Side-chain changes in a minibinder designed against NarL

The target is the transcriptional regulator NarL from Enterobacterales, modelled with this sequence: MGIQGVKLAEELDPDLILLDLNMPGMNGFETLDQLRLRSLSGRIVVFSVSNYSDDLITALKRGADGYLLKDMEPEELLAALKQAAAGKMVVSPTLTPILAQSLREDRSEGERDIDQLTPRERDILKLIAQGLSNKMIARKLDITESTVKVHVKHLLKKMKLKSRVEVAVWVHQQRVD

The starting binder has 76 residues: VEPSIEINGEPVPEFRFLAAFGEGDEDILEAIARAFRRVLRRAFALNEGEEPEIEEVEVEEEDGVVILRIRARRPQ

The predicted pose of the binder on its target:
């Protein structure tokens, strides 16, 4: 699946990817890494049967936008998918501080500097932090979705952030106004 | 600018979804299908009784993996 799924994701450019970490044939974390090497515009939510804290932390650090347990009840899955489709972060409230601490630890090795960003990239950074999809950002700024995707890729690289959820956490910590 | 207002008041015209999961998770497939209808109603800001237009539904099964691809549009 992994290589074919990555190619299909690149071709479809989905708003939401739901990725099983326990697929046969390929390590789900390797699949997540491969997806993050692509210019995807949407969100990646993973789900798994496994140890909540260890796998969750790994998935978020590798760029997942959310983590769901396979044994959750259907109504909980529905609520989580609604939140992901609306652009909201799909992470347990108890784990948001853990991700924030991980980002602070990375900062001790190298400080993220918003001044590296162009004015347009700063506008987009703030809108990502508010949960807007690339399509909504494009509409708000009166530019193409393709242009937004290029800006998102560049700002993520400059800021050394892997995912939209990391952007939201980082912006919250910095109180960028 | 009040960014939250546009999120709340601007329906999404199109939604593209990809899921990849192992064979034998049919309960998850059913849960996704149910959630998908509700997600699309909210994403498209549909009124009561309106249904999303499902443009593409493709299911691929290979080597124990199921890939579900869905594309939907807001109804006219």
């Amino acid at each position: 699946m992994g290589i074919q799924g990555v190619k299909l994701a690149e071709e479809l450019d989905p708003d939401l990817i739901l990725l099983d970490l326990n697929m046969p044939g390929m390590n789900g974390f390797e699949t997540l890494d491969q997806l993050r090497l692509r210019s995807l515009s949407g969100r990646i939510v993973v789900f798994s049967v496994s140890n909540y804290s260890d796998d969750l932390i790994t998935a978020l650090k590798r760029g997942a936008d959310g983590y769901l347990l396979k044994d959750m009840e259907p109504e909980e899955l529905l609520a989580a998918l609604k939140q992901a489709a609306a652009g909201k972060m799909v992470v347990s409230p108890t784990l948001t501080p853990i991700l924030a601490q991980s980002l602070r630890e990375d900062r001790s090795e190298g400080e993220r500097d918003i001044d590296q960003l162009t004015p347009r990239e700063r506008d987009i950074l703030k809108l990502i932090a508010q949960g807007l999809s690339n399509k909504m950002i494009a509409r708000k700024l009166d530019i193409t979705e393709s242009t937004v995707k290029v800006h998102v890729k560049h700002l993520l690289k400059k800021m050394k952030l892997k995912s939209r959820v990391e952007v939201a956490v980082w912006v919250h910590q910095q109180r960028v106004d | 600018v009040e960014p939250s207002i546009e999120i709340n008041g601007e329906p999404v015209p199109e939604f593209r979804f990809l899921a990849a999961f192992g064979e034998g998770d049919e309960d998850i497939l059913e849960a996704i299908a149910r959630a998908f209808r509700r997600v699309l109603r909210r994403a498209f800001a549909l009124n009561e009784g309106e249904e999303p237009e499902i443009e593409e539904v493709e299911v691929e099964e290979e080597d124990g993996v199921v890939i579900l691809r869905i594309r939907a549009r807001r109804p006219q």

The site centres on a target strand running from Leu16 to Asp20. The binder's first strand pairs with it through backbone hydrogen bonds, while the binder's first helix lies against target Phe47, Lys70, Leu78, Leu81 and Lys82. The binder's third strand meets the target's N-terminal region and Met23, and a binder loop reaches target Met136 and Arg139. All structures and outcomes here are computed predictions, and none comes from an experiment. Each design is compared with the baseline, the best binder up to that point.

The first design changes binder Phe15 to Asp. The phenylalanine sits on the first strand and rests against target Asp15, Leu16 and Ala85. Predicted affinity decreases, and the starting binder remains the baseline. The variant cannot be placed reliably on the target, so its contacts are unknown. Aspartate probably suits the spot poorly because it removes a broad nonpolar surface and brings a negative charge near target Asp15.

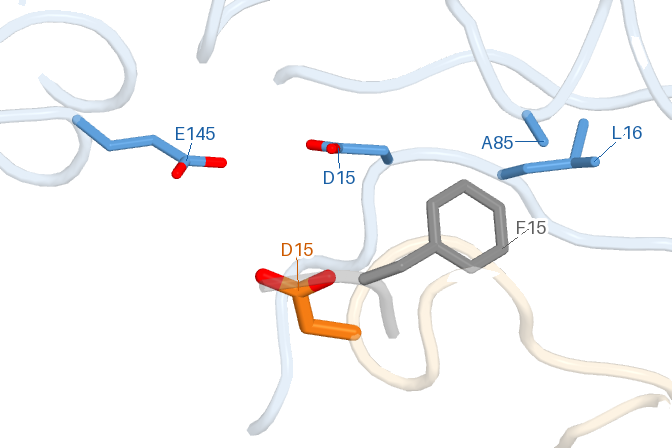
Binder Phe15 to Asp, with the old side chain in gray, the new one in orange, and target Asp15, Leu16, Ala85 and Glu145 in blue. The close-ups each come from a single predicted structure, whose polar contacts are dashed; a bond that most other predictions lack is treated as absent in the text.

Further along the same strand, the next change is Ala19 to Gly, at a residue that only grazes target Leu18. This design ranks lower and has no dependable binding mode. So light a contact hardly explains the result. Glycine's flexibility may make the strand less ready to adopt the extended shape needed for pairing.

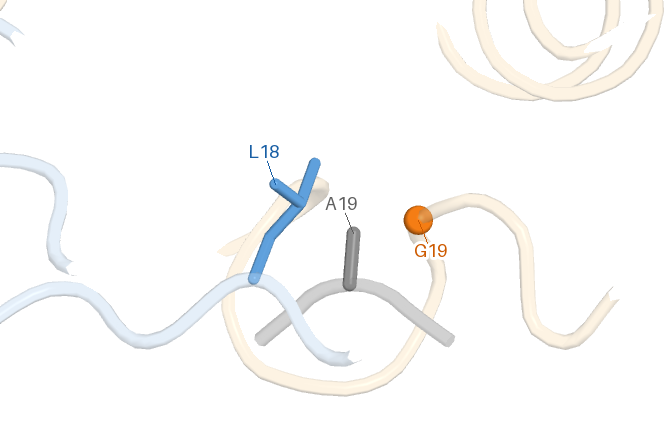
Binder Ala19 to Gly, beside target Leu18.

Arg16 to Gln alters a first-strand residue that lies against target Leu12 and Pro14 and hydrogen bonds to the backbone of Leu12. Its own backbone pairs with target Asp15 and Leu16, and its charge sits near target Lys135. The modelled interaction gets weaker, and the binder's position becomes uncertain. The shorter glutamine may fail to reach the Leu12 backbone, a cost that could outweigh any relief of charge repulsion.

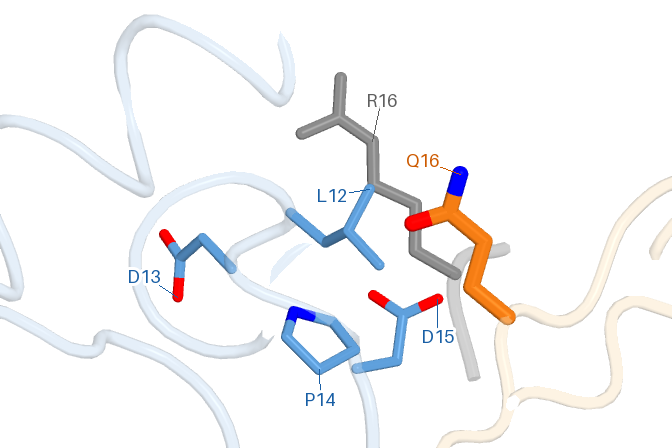
Binder Arg16 to Gln, with target Leu12, Asp13, Pro14 and Asp15.

The change Phe17 to Tyr adds a hydroxyl to a first-strand ring that contacts target Leu16 and Leu18. It comes out behind in the prediction, with no well-defined complex. A likely reason is that the leucine side chains offer no hydrogen-bond partner to offset the cost of burying a polar group.

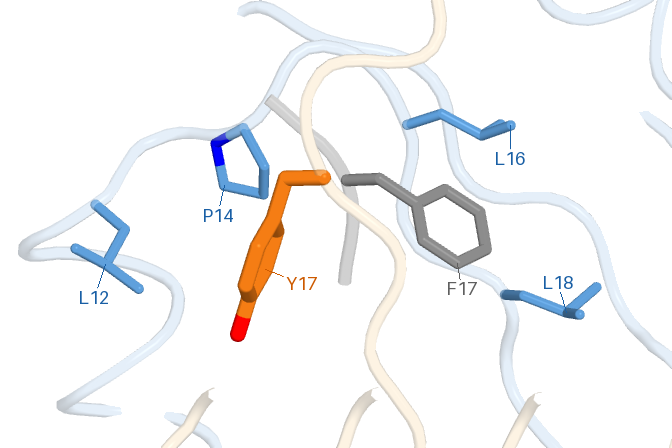
Binder Phe17 to Tyr, with target Leu12, Pro14, Leu16 and Leu18.

At the same position, Phe17 to Ala replaces the ring that meets those leucines with a methyl group. Predicted affinity decreases, and the placement is again unreliable. Alanine presumably leaves the leucines poorly covered. Together, the tyrosine and alanine designs suggest that this position needs a side chain that is both large and fully nonpolar.

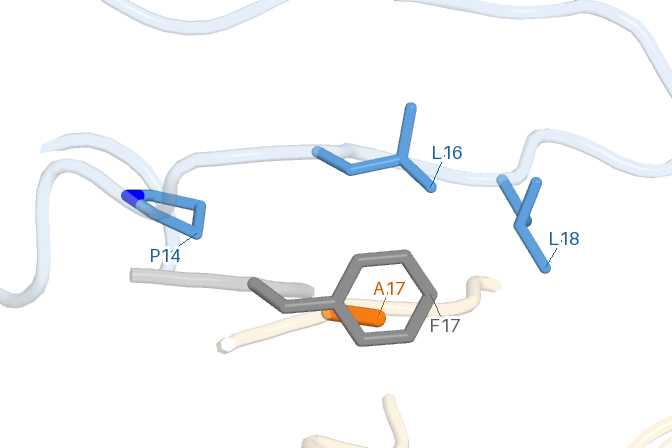
Binder Phe17 to Ala, with target Pro14, Leu16 and Leu18.

Glu2 to Leu falls in the loop at the binder's N-terminus, where the glutamate makes no consistent contact with the target. The design ranks lower than the starting binder, which is still the baseline. No clear binding mode emerges, and the contacts do not explain the loss.

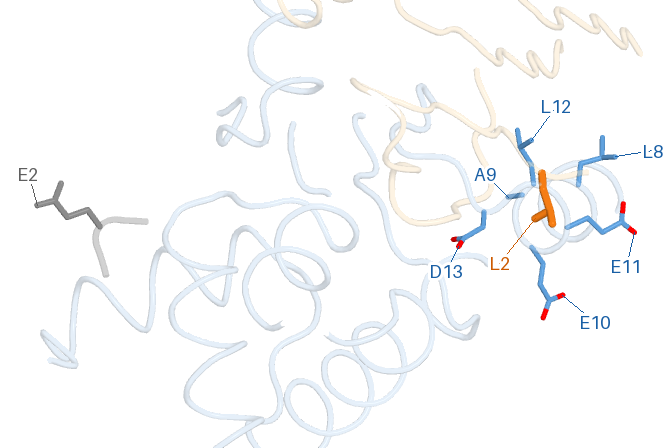
Binder Glu2 to Leu, overlaid on the earlier design's pose, with target residues Leu8 through Asp13.

Back on the first strand, the next design changes Ala20 to Ile. The alanine engages the target through backbone hydrogen bonds to Leu18 and Asp20. Predicted affinity increases greatly, and this design becomes the baseline. Ile20 keeps those bonds and adds side-chain packing against target Gly5, Leu19 and Met23. Elsewhere, binder Phe36 gains contact with target Leu81 and binder Ile67 with target Gly5, while binder Ile7 loses target Leu132 and binder Phe15 loses target Leu16. Isoleucine probably fills a nonpolar hollow that alanine leaves open, and its branched shape also favors a strand conformation.

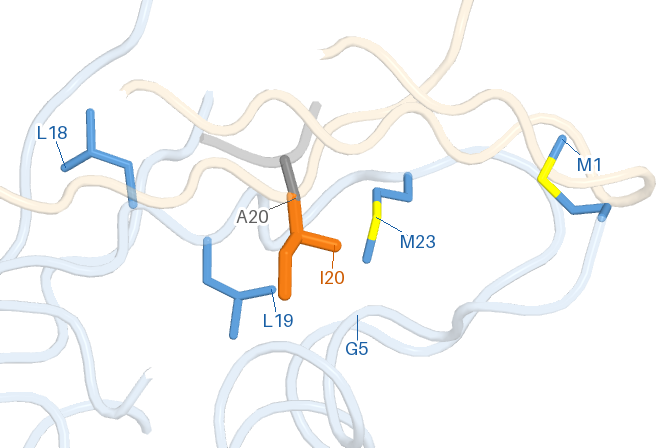
Binder Ala20 to Ile, among target Met1, Gly5, Leu18, Leu19 and Met23.

With Ile20 carried forward, Ala19 to Asp puts a carboxylate in place of the methyl group that brushes target Leu18. The modelled interaction gets much weaker, and the binder has no settled position. The charge would lie near nonpolar Leu18 and acidic Asp20 of the target, both unfavorable neighbours. Aspartate, like glycine, is also a poor strand former, which could account for both results here.

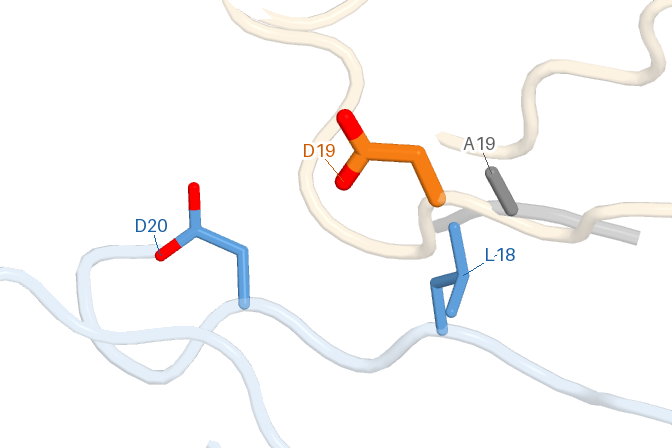
Binder Ala19 to Asp, with target Leu18 and Asp20.

Phe21 to Leu exchanges an aromatic side chain on the first strand for a smaller aliphatic one. In the baseline, the ring presses against target Leu18, Asp20 and Phe47. This design comes out far behind in the prediction. Leu21 makes only glancing contact with those residues and target Met23. Packing is also lost between binder Ile28 and target Lys70, binder Ile32 and target Phe47, and binder Glu10 and target Arg139. The ring appears to fill a space that leucine cannot, and it may help seat the binder's helix as well.

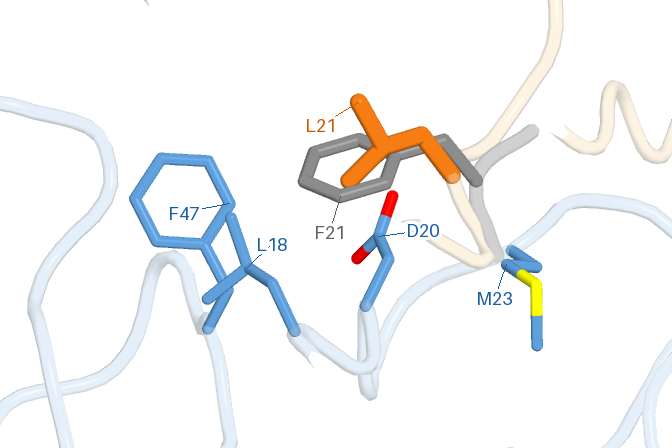
Binder Phe21 to Leu, with target Leu18, Asp20, Met23 and Phe47.

In a binder loop, Asp63 to Ile replaces a residue that only skims target Pro24. The design ranks far lower and yields no trustworthy complex. Interface contacts offer little explanation. One possibility is that the loop needs a turn geometry that aspartate adopts more easily than isoleucine.

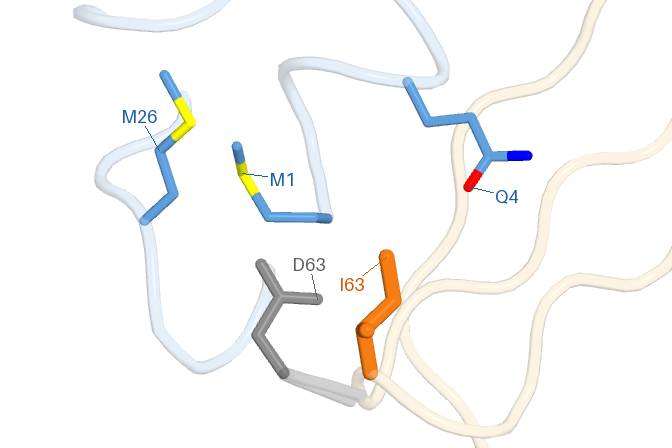
Binder Asp63 to Ile, with target Met1, Gln4 and Met26.

The change Phe15 to Pro returns to the first strand, where the phenylalanine now contacts target Asp15 and Ala85. Predicted affinity decreases sharply, and the binder cannot be positioned with confidence. Proline removes the aromatic surface, lacks a backbone amide hydrogen and restricts the chain, so it may distort the pairing made by neighbouring binder Arg16.

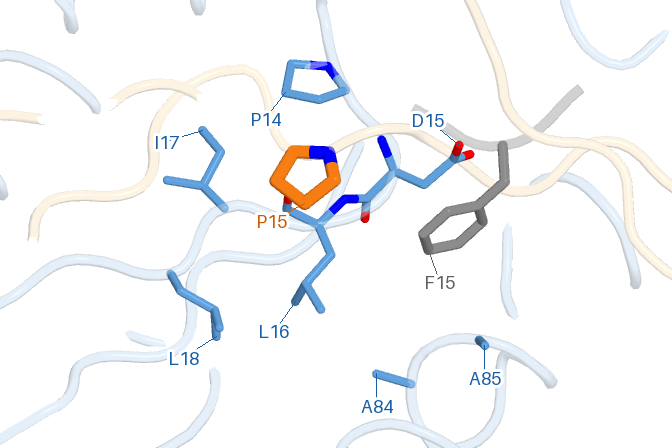
Binder Phe15 to Pro, overlaid on the earlier design's pose, with target Pro14 through Leu18, Ala84 and Ala85.

On the first helix, Ala35 to Gly removes a methyl group that rests on target Leu78. The modelled interaction gets stronger, so Gly35 joins Ile20 in the baseline. The glycine hardly reaches Leu78, binder Ile32 loses its contact with target Leu18, and binder Glu10 loses its packing and salt bridge with target Arg139. These losses do not explain the gain. The missing methyl might let the helix settle differently against the target, but that is conjecture.

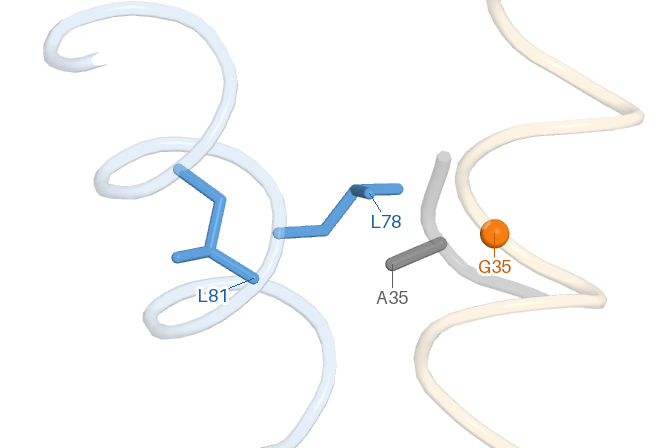
Binder Ala35 to Gly, with target Leu78 and Leu81.

One residue along the helix, Phe36 to Met replaces a rigid ring that lies against target Leu81 with a flexible nonpolar chain. The design comes out far ahead in the prediction, and Met36 is carried forward with Ile20 and Gly35. Methionine keeps the Leu81 contact, although binder Ile32 no longer shares it. Binder Glu10 regains its packing and salt bridge with target Arg139, and binder Val12 now meets target Lys135. Since position 36 keeps the same partner, the benefit may come from a more adaptable fit that lets other parts of the binder settle.

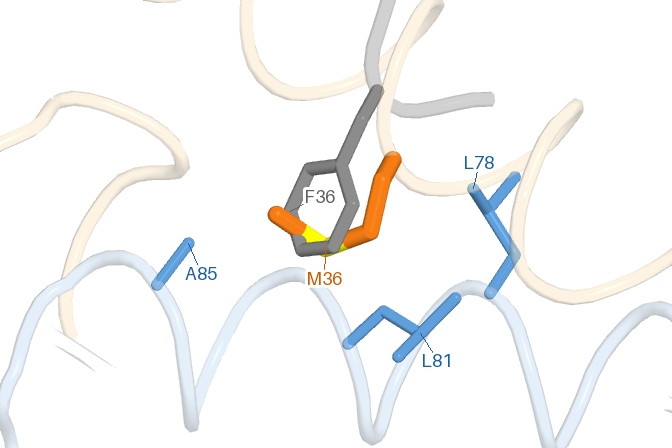
Binder Phe36 to Met, with target Leu78, Leu81 and Ala85.

Phe15 to Tyr adds a hydroxyl to the first-strand ring that, in this baseline, touches target Asp15, Leu16 and Ala85. Predicted affinity is essentially unchanged, and the baseline keeps phenylalanine. Tyr15 retains only the Asp15 contact. Set beside aspartate and proline, this suggests that an aromatic, strand-compatible residue matters more here than its exact contacts.

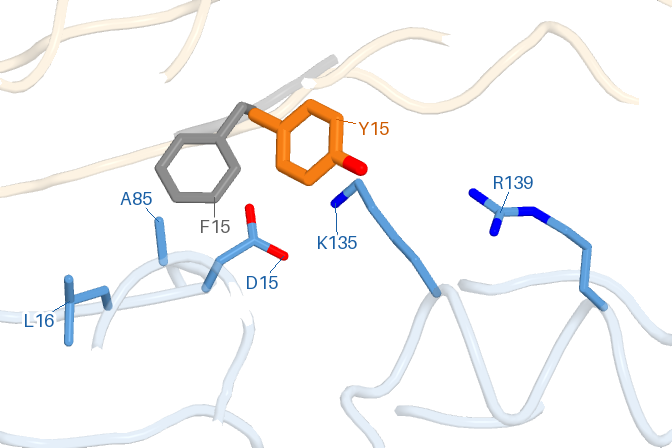
Binder Phe15 to Tyr, with target Asp15, Leu16, Ala85, Lys135 and Arg139.

Ile20 to Ala restores the starting residue in a binder that now carries Gly35 and Met36. The isoleucine sits against target Gly5, Leu19 and Met23, with its backbone bonded to target Leu18 and Asp20. The modelled interaction gets far weaker, no reliable complex remains, and Ile20 is kept. Alanine can form the same backbone bonds, so the loss points to the isoleucine side chain, whose contribution the helix changes apparently cannot replace.

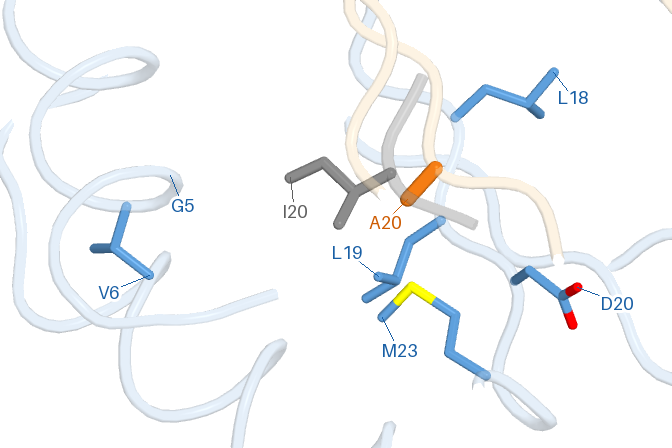
Binder Ile20 to Ala, with target Gly5, Val6, Leu18, Leu19, Asp20 and Met23.

The best design overall combines Ala20 to Ile, Ala35 to Gly and Phe36 to Met. It ranks far higher than the starting binder, and its interface is predicted with confidence.

Its sequence is: VEPSIEINGEPVPEFRFLAIFGEGDEDILEAIARGMRRVLRRAFALNEGEEPEIEEVEVEEEDGVVILRIRARRPQ

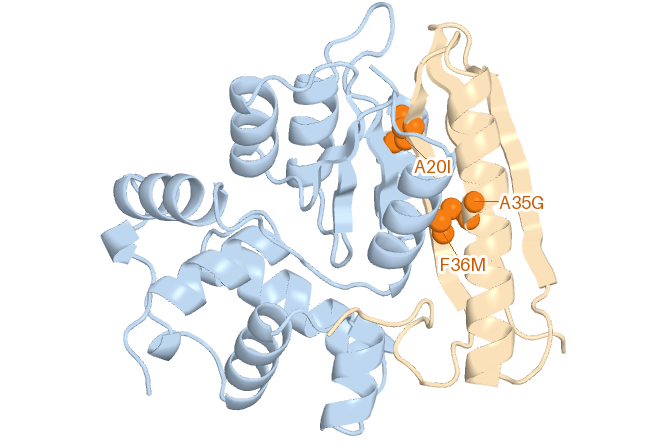
The whole final complex, with the target in pale blue, the binder in pale orange, and the changed residues Ile20, Gly35 and Met36 as orange spheres.

Against this target, the predictions favor a binder whose first strand pairs with the target backbone from Asp15 to Asp20 and covers the nonpolar surface on either side. Binder position 20 does much better with isoleucine than alanine, reaching target Gly5, Leu19 and Met23. Phenylalanine is preferred at position 17, against target Leu16 and Leu18, and at position 21, against target Leu18, Asp20 and Phe47. Position 15 accepts phenylalanine or tyrosine, position 16 favors arginine, which reaches the backbone of target Leu12, and position 19 does best with alanine among the residues tried.

On the binder's helix, the predictions favor glycine at position 35, near target Leu78, and flexible, nonpolar methionine at position 36, against target Leu81, although methionine is tested only alongside Gly35. Binder Leu18, Ile28, Ile32 and Val39 add nonpolar packing, and binder Glu10 and Asp25 form salt bridges with target Arg139 and Lys70, respectively, but no design tests these positions. Changes expected to hurt include glycine or aspartate at position 19, proline or aspartate at 15, glutamine at 16, a hydroxyl on the ring at 17, and smaller side chains at 17, 20 or 21. The nonpolar replacements tried at binder Glu2 and Asp63 are also disfavored, even though these loop residues have little or no contact with the target.